Biochemist: Which surface of the target does the binder cover?

Structural biologist: A mostly helical face and neighbouring loops of a DUF3368 domain-containing protein from unclassified Betaproteobacteria. The binder is a nanobody. Every structure and outcome here is a prediction, with no binding measurements behind it.

Biochemist: Both chains are numbered sequentially, without an antibody scheme.

The target sequence is: MAEERLVISDASPLIGLAAAHGFKLLRRLFSVVSVTPEVRGEVLADEKLPGAPQLRAALRARWIRVLRGKWPEPEFSRLGEGEASILRAVANLGGDTIVILDDEAVRREAVRLRIAVTGTLGILAVARRRSLIPAVRPHLARLVEHGFYFSQDFARELLRSVGEE

The starting nanobody is: EVQLVESGGGQVETGGSLRLSCQASGSIFGLLSMAWFRQRPGKEREFVATILSFSSSTTYGSSVKGRFTISRDNAKSTVYLQMNSLKPEDTAVYYCYAKLLGLSSWGQGTQVTVSS

Computed backbone of the complex, before any changes:
Amino acid sequence: MAEERLVISDASPLIGLAAAHGFKLLRRLFSVVSVTPEVRGEVLADEKLPGAPQLRAALRARWIRVLRGKWPEPEFSRLGEGEASILRAVANLGGDTIVILDDEAVRREAVRLRIAVTGTLGILAVARRRSLIPAVRPHLARLVEHGFYFSQDFARELLRSVGEE
Amino acid sequence: EVQLVESGGGQVETGGSLRLSCQASGSIFGLLSMAWFRQRPGKEREFVATILSFSSSTTYGSSVKGRFTISRDNAKSTVYLQMNSLKPEDTAVYYCYAKLLGLSSWGQGTQVTVSS
């Protein structure tokens, strides 16, 4: 049996990867991904947003799992419920954990806490470097079409990091 | 595996300035969110500053905000920490830090000593 690393995703990366036609990259990169009950509720709350059908299918196939446990601490008064639930889970479960988060303030907090962190665009970059997708640019285009927002400098640096300019 | 090498430490008088550099090896630098931590004698490492990959968004520890500036140059695979208005309490070993998807690195540290 291979070692299992705990990989916990926030709602925005699930929605973003679904919109970008990259949702299954999570399975290919990590085999099993976890969500907190708060994040599950957030993704499933709006059937019209990308991600709800994909999350339900992944839950049925058991490659996305809902973490069990209730952790009221640590308190993260400046974070949303989903994001706070993720950081609490890492704090209480410990171990070799990766969190997938898009909010920059929350990602900075994860780095401060020495938690391994990436986001939607980081997942696409890693997938490209591992040749799981032929290019990142089409996925970025889909994100823009679905209202995901990032600066031109951000996009340029991402493309440069994977050799697409 | 990412290797991180800090440089630029040294001795400086109170009120002075130093610029630390952290050179990263490997082709994944653009993917790395980077941070500086420091450790005073007998104390645990404490957060100093972070800069995210891609967006270059930054956050600072409260004791250094307004005096220190973190920046990155992806073409040179380097992160910088510009330290101004240095105080004796800034005396510490400064460590560069990165972690991404199974890659976790600390540099060896660079000593900063601020004399009265």

What happens with the nanobody replacements I28Y and T58E?

Structural biologist: I28 in CDR1 grazes target R129, and T58 in CDR2 grazes target R108. The mutant is a much poorer predicted binder than the start. It has no reliable pose, so contacts cannot explain the loss.

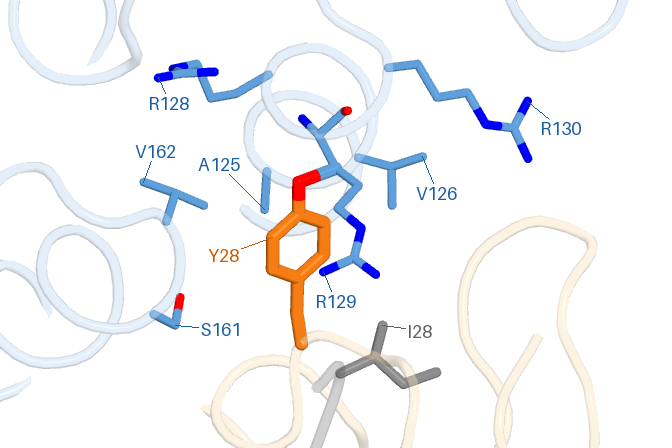
I28Y near target R129 and S161, with old side chains gray, new ones orange and target residues blue. These views use one predicted model apiece and draw its polar contacts as dashes; the text follows the consensus of the predictions, so the two can differ.

Biochemist: What about G30Y with Y97E?

Structural biologist: Binder G30 in CDR1 brushes target E157. Y97 in CDR3 rests against target R114 and hydrogen-bonds to its backbone. By the model, this mutant is far less likely to bind, and its placement is uncertain. Losing the aromatic contact may hurt, but so may adding bulk at the glycine.

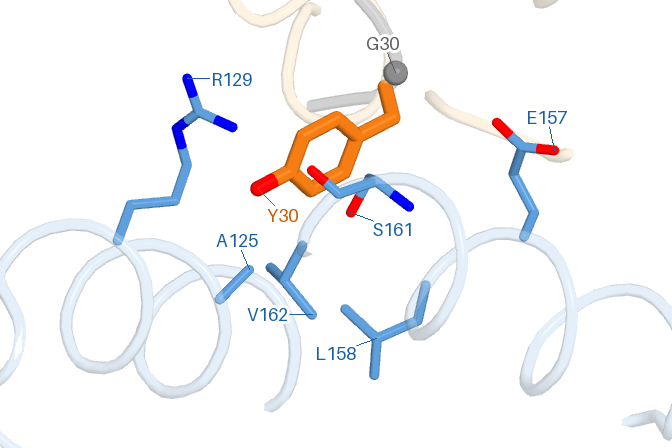
G30Y laid onto the earlier pose, near target E157 and S161.

Biochemist: And A35K alone?

Structural biologist: A35 in CDR1 lightly touches target V111. Lysine makes a much poorer predicted binder, with no dependable pose. A long, positive side chain probably fits badly beside this valine and the surrounding arginines.

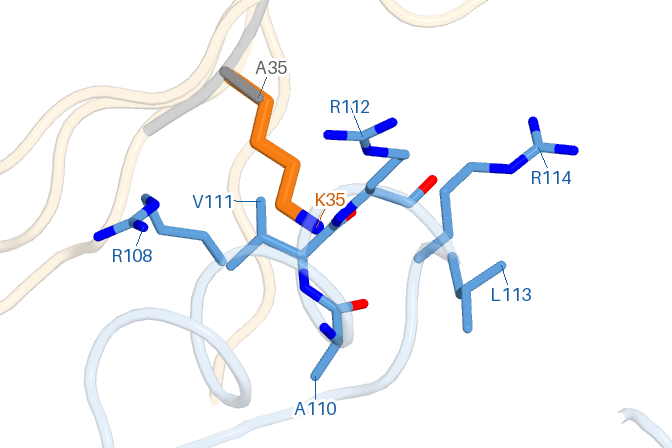
A35K laid onto the earlier pose, near target V111 and R114.

Biochemist: How does L31E fare?

Structural biologist: L31 in CDR1 lies against target R129. The mutant is a much better predicted binder and becomes the current lead. E31 forms a salt bridge with R129 and contacts target A125. Charge pairing plausibly outweighs the loss of binder S27's hydrogen bond to R129.

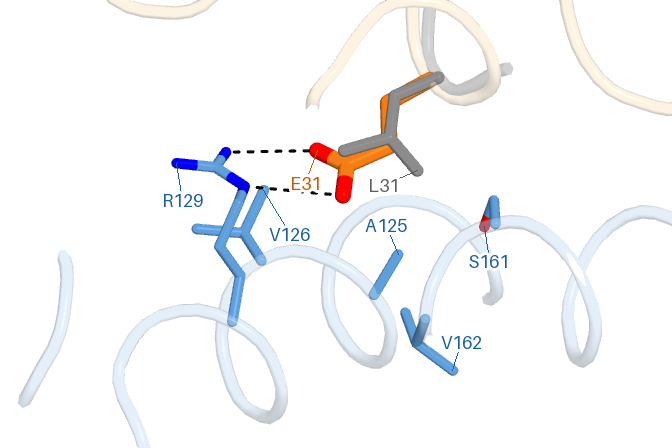
L31E beside target R129 and A125.

Biochemist: Suppose we add S33D and S53A.

Structural biologist: S33 in CDR1 skims target R107 and V111, while S53 in CDR2 skims R107. The model makes this mutant more likely to bind, so both replacements carry forward. D33 forms a salt bridge with R107 and sits against V111, A53 brushes target F154, and binder R45 gains a backbone hydrogen bond to target R114. The bridge is an appealing explanation, though neither replacement is tested alone.

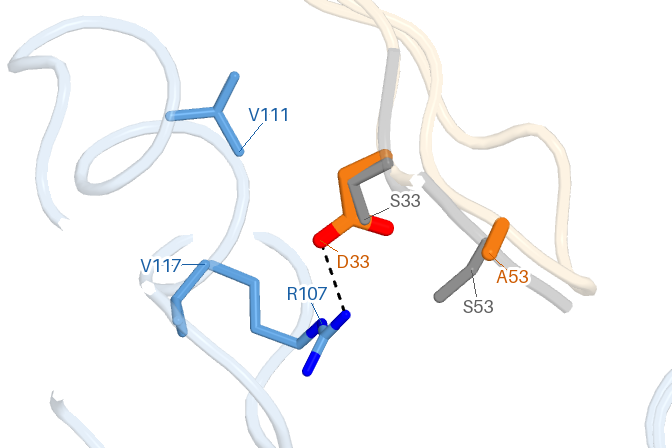
S33D and S53A, with target R107 and V111.

Biochemist: What does T50W do?

Structural biologist: T50 in CDR2 nestles against target R108 and V111. The mutant is a far poorer predicted binder than the current lead and has no trustworthy pose. Tryptophan may be too large to leave the surrounding contacts intact.

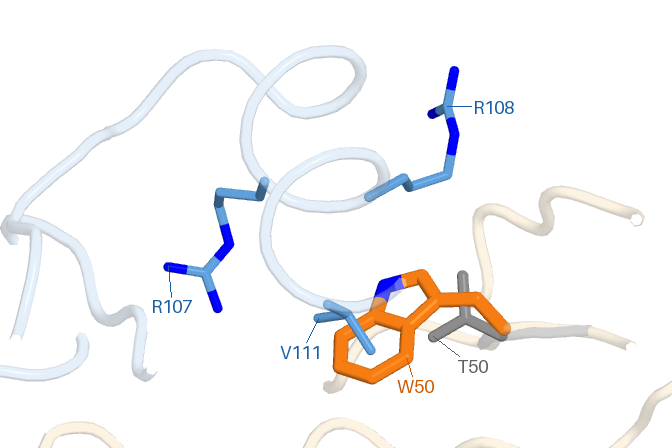
T50W laid onto the earlier pose, near target R108 and V111.

Biochemist: And F54Y, S55T and L101R together?

Structural biologist: In CDR2, F54 covers target F154, E157 and L158, and S55 hydrogen-bonds to target E104. L101 in CDR3 contacts target F30, I98, T118 and V126. This combination is much less likely to bind, by the model, which cannot place it with confidence. Arginine seems ill suited to that largely nonpolar patch, but the other replacements could contribute.

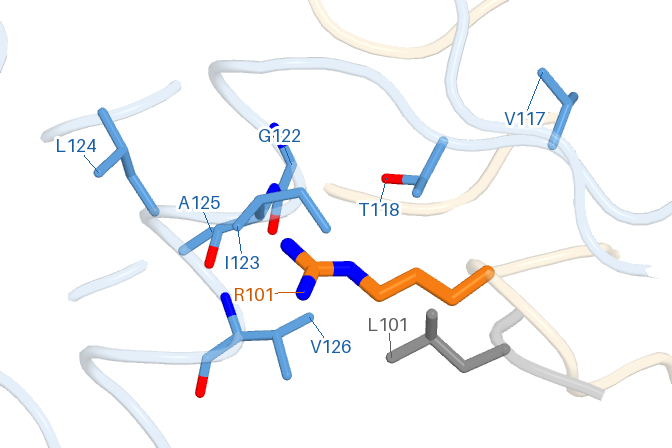
L101R laid onto the earlier pose, near target T118 and V126.

Biochemist: What about L101F by itself?

Structural biologist: It replaces the same leucine on that patch. Predicted binding is about unchanged, so the current lead keeps leucine. F101 retains those contacts and adds a backbone hydrogen bond to target R5. Either hydrophobic side chain apparently serves.

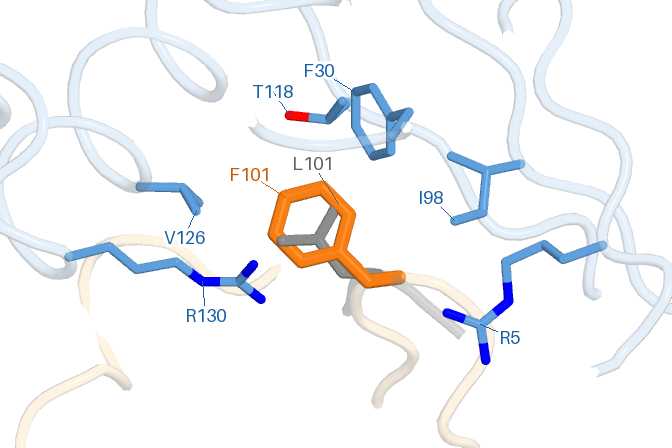
L101F among target F30, I98, T118 and V126.

Biochemist: What if E31L and D33S restore the original residues?

Structural biologist: In the current lead, E31 pairs with target R129 and hydrogen-bonds to target S161, while D33 pairs with target R107 and contacts V111. The result is a much poorer predicted binder. L31 still leans on R129 and S33 grazes V111, but the salt bridges are gone, which probably explains the drop.

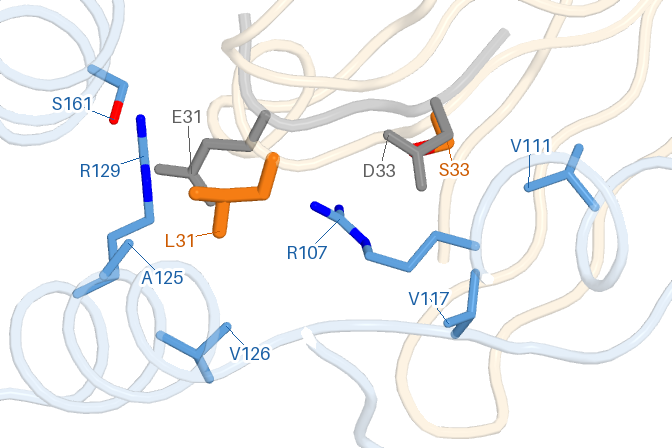
E31L and D33S, with target R129 and R107.

Biochemist: How about T50Y with A53L?

Structural biologist: Binder T50 meets target R108 and V111, and A53 just reaches target F154. By the model, the mutant is far less likely to bind. No convincing pose emerges. Crowding would agree with T50W, although both side chains grow here.

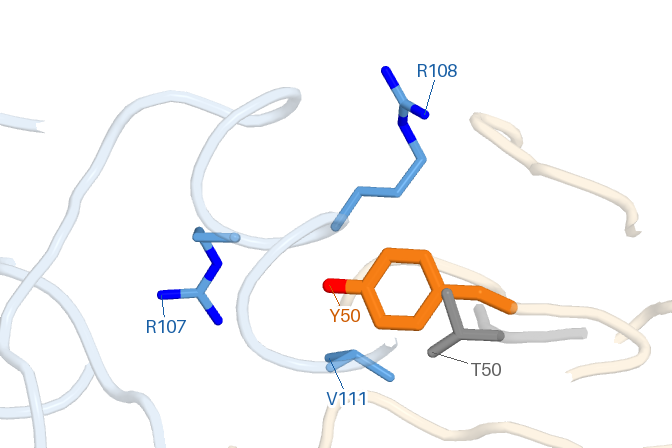
T50Y near target R107, R108 and V111.

Biochemist: And L52W with G102N?

Structural biologist: L52 in CDR2 sits against target E104, R107 and R108. G102 in CDR3 lightly touches target R5, I98 and A116. This is a much poorer predicted binder, without a settled pose. Either enlargement might obstruct the fit.

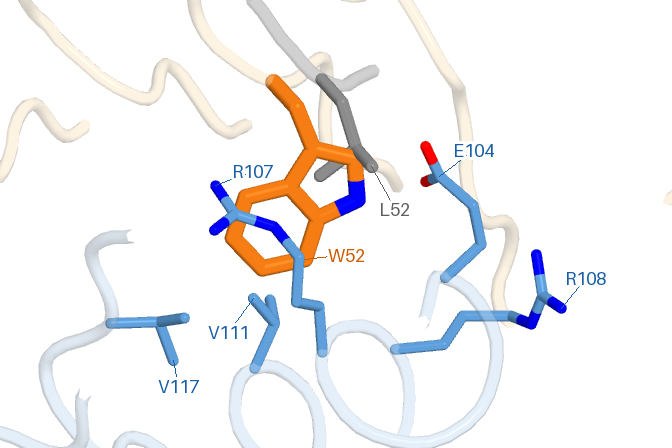
L52W near target E104, R107 and R108.

Biochemist: What happens when E31L comes with F54G and K99V?

Structural biologist: Binder E31 engages target R129 and S161, and F54 covers target F154, E157 and L158. K99 in CDR3 contacts target A116 and hydrogen-bonds to the backbone of R114. The mutant is a better predicted binder and becomes the current lead. L31 now occupies the patch that F54 covered, while G54 only skims target S151, D153 and F154. V99 brushes target V111 and V117. Binder A53, Y97 and L101 gain packing, while I28, D33 and T50 lose some. Removing the ring may make room for leucine, which would explain its new role, but no replacement can take sole credit.

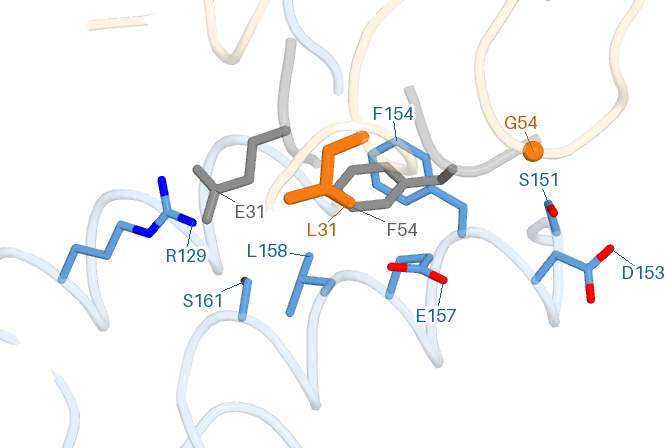
E31L and F54G, with target R129, F154, E157 and L158.

Biochemist: What do L100Y and S104T do?

Structural biologist: Both sit in CDR3, where neither old residue touches the target consistently. The model finds the mutant more likely to bind, and both replacements join the current lead. T104 settles against target A116, and Y100 grazes target R129. Threonine's extra methyl group may help, though these modest contacts do not settle the cause.

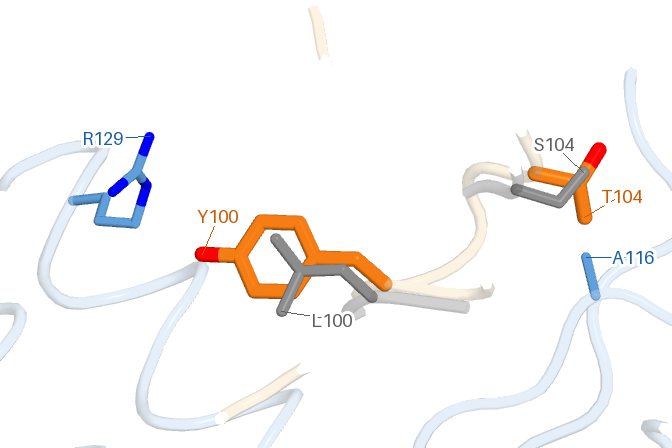
S104T and L100Y, with target A116 and R129.

Biochemist: And T50W paired with L52R?

Structural biologist: Binder T50 now rests on target R108, and L52 on E104, R107 and R108. The pair gives a far poorer predicted binder. W50 reaches target E104, R108 and V111, but R52 brings positive charge close to R107. Binder S55 loses its hydrogen bond to E104, and S57 and T59 lose theirs to R108, with S57 switching to E104. Repulsion and a disturbed network probably both matter.

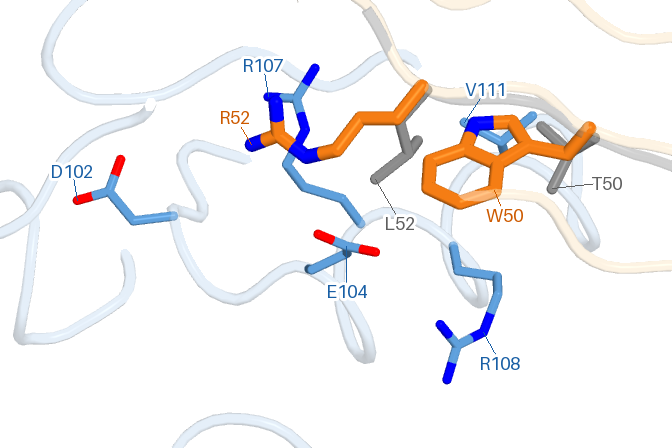
L52R and T50W among target E104, R107, R108 and V111.

Biochemist: What about D33T with G54F?

Structural biologist: Binder D33 pairs with target R107, while G54 skims target S151, D153 and F154. This mutant is much less likely to bind, by the model. T33 only brushes R107 and V111. F54 returns to F154, E157 and L158, and binder A53 loses its packing against F154. The missing salt bridge, or competition with binder L31, could be responsible.

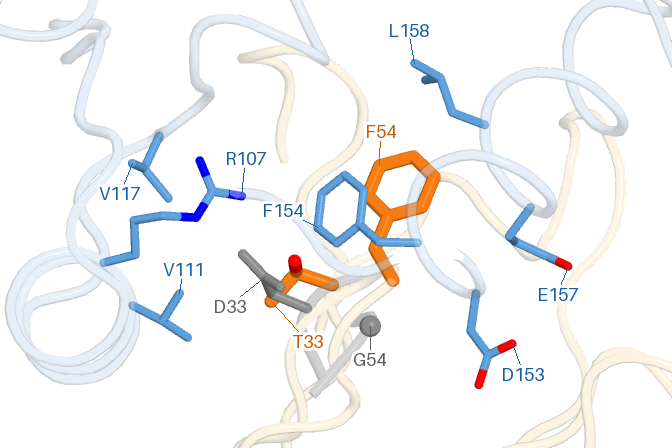
G54F and D33T, with target F154, E157, L158 and R107.

Biochemist: And L52F with L101K?

Structural biologist: Binder L52 contacts target E104, R107 and R108, and L101 now lies against target G122 and V126. The mutant is a much poorer predicted binder, with no reliable pose. Extra bulk at 52 or charge at 101 could be the cause.

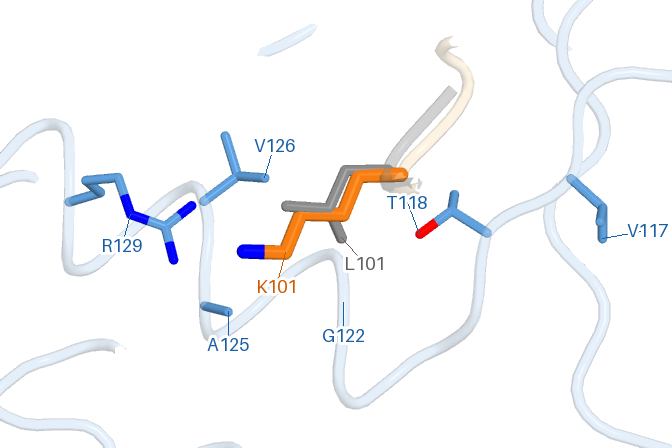
L101K near target G122, A125 and V126.

Biochemist: Which design comes out best overall?

Structural biologist: The lead that gains L100Y and S104T. It also carries S33D, S53A, F54G and K99V, with position 31 back to leucine. It is a much better predicted binder than the start, and its interface is modelled with confidence.

Its sequence is: EVQLVESGGGQVETGGSLRLSCQASGSIFGLLDMAWFRQRPGKEREFVATILAGSSSTTYGSSVKGRFTISRDNAKSTVYLQMNSLKPEDTAVYYCYAVYLGLTSWGQGTQVTVSS

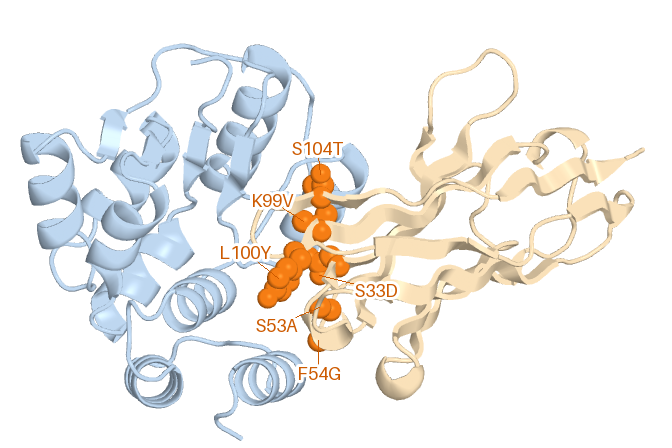
The final complex, with the target pale blue, the binder pale orange and side chains that differ from the start as orange spheres.

Biochemist: So what does this target want from a binder?

Structural biologist: The predictions favor an acid at binder position 33, facing target R107. They favor compact T50 and L52 against target R108, with S55, S57 and T59 hydrogen-bonding to target E104 and R108. Binder F37, F47, Y97 and W106 supply aromatic surfaces for target R112 and R114. Position 101 suits leucine or phenylalanine near target V126, and small V99 and T104 sit against target A116.

Binder position 31 depends on context: glutamate pairs with target R129 when F54 is present, whereas leucine covers target F154 and L158 in designs with G54. The predictions argue against lysine at 35 and large rings at 50. They also caution against bulk at 52, positive charge at 52 or 101, and losing Y97, though that evidence comes only from combined replacements.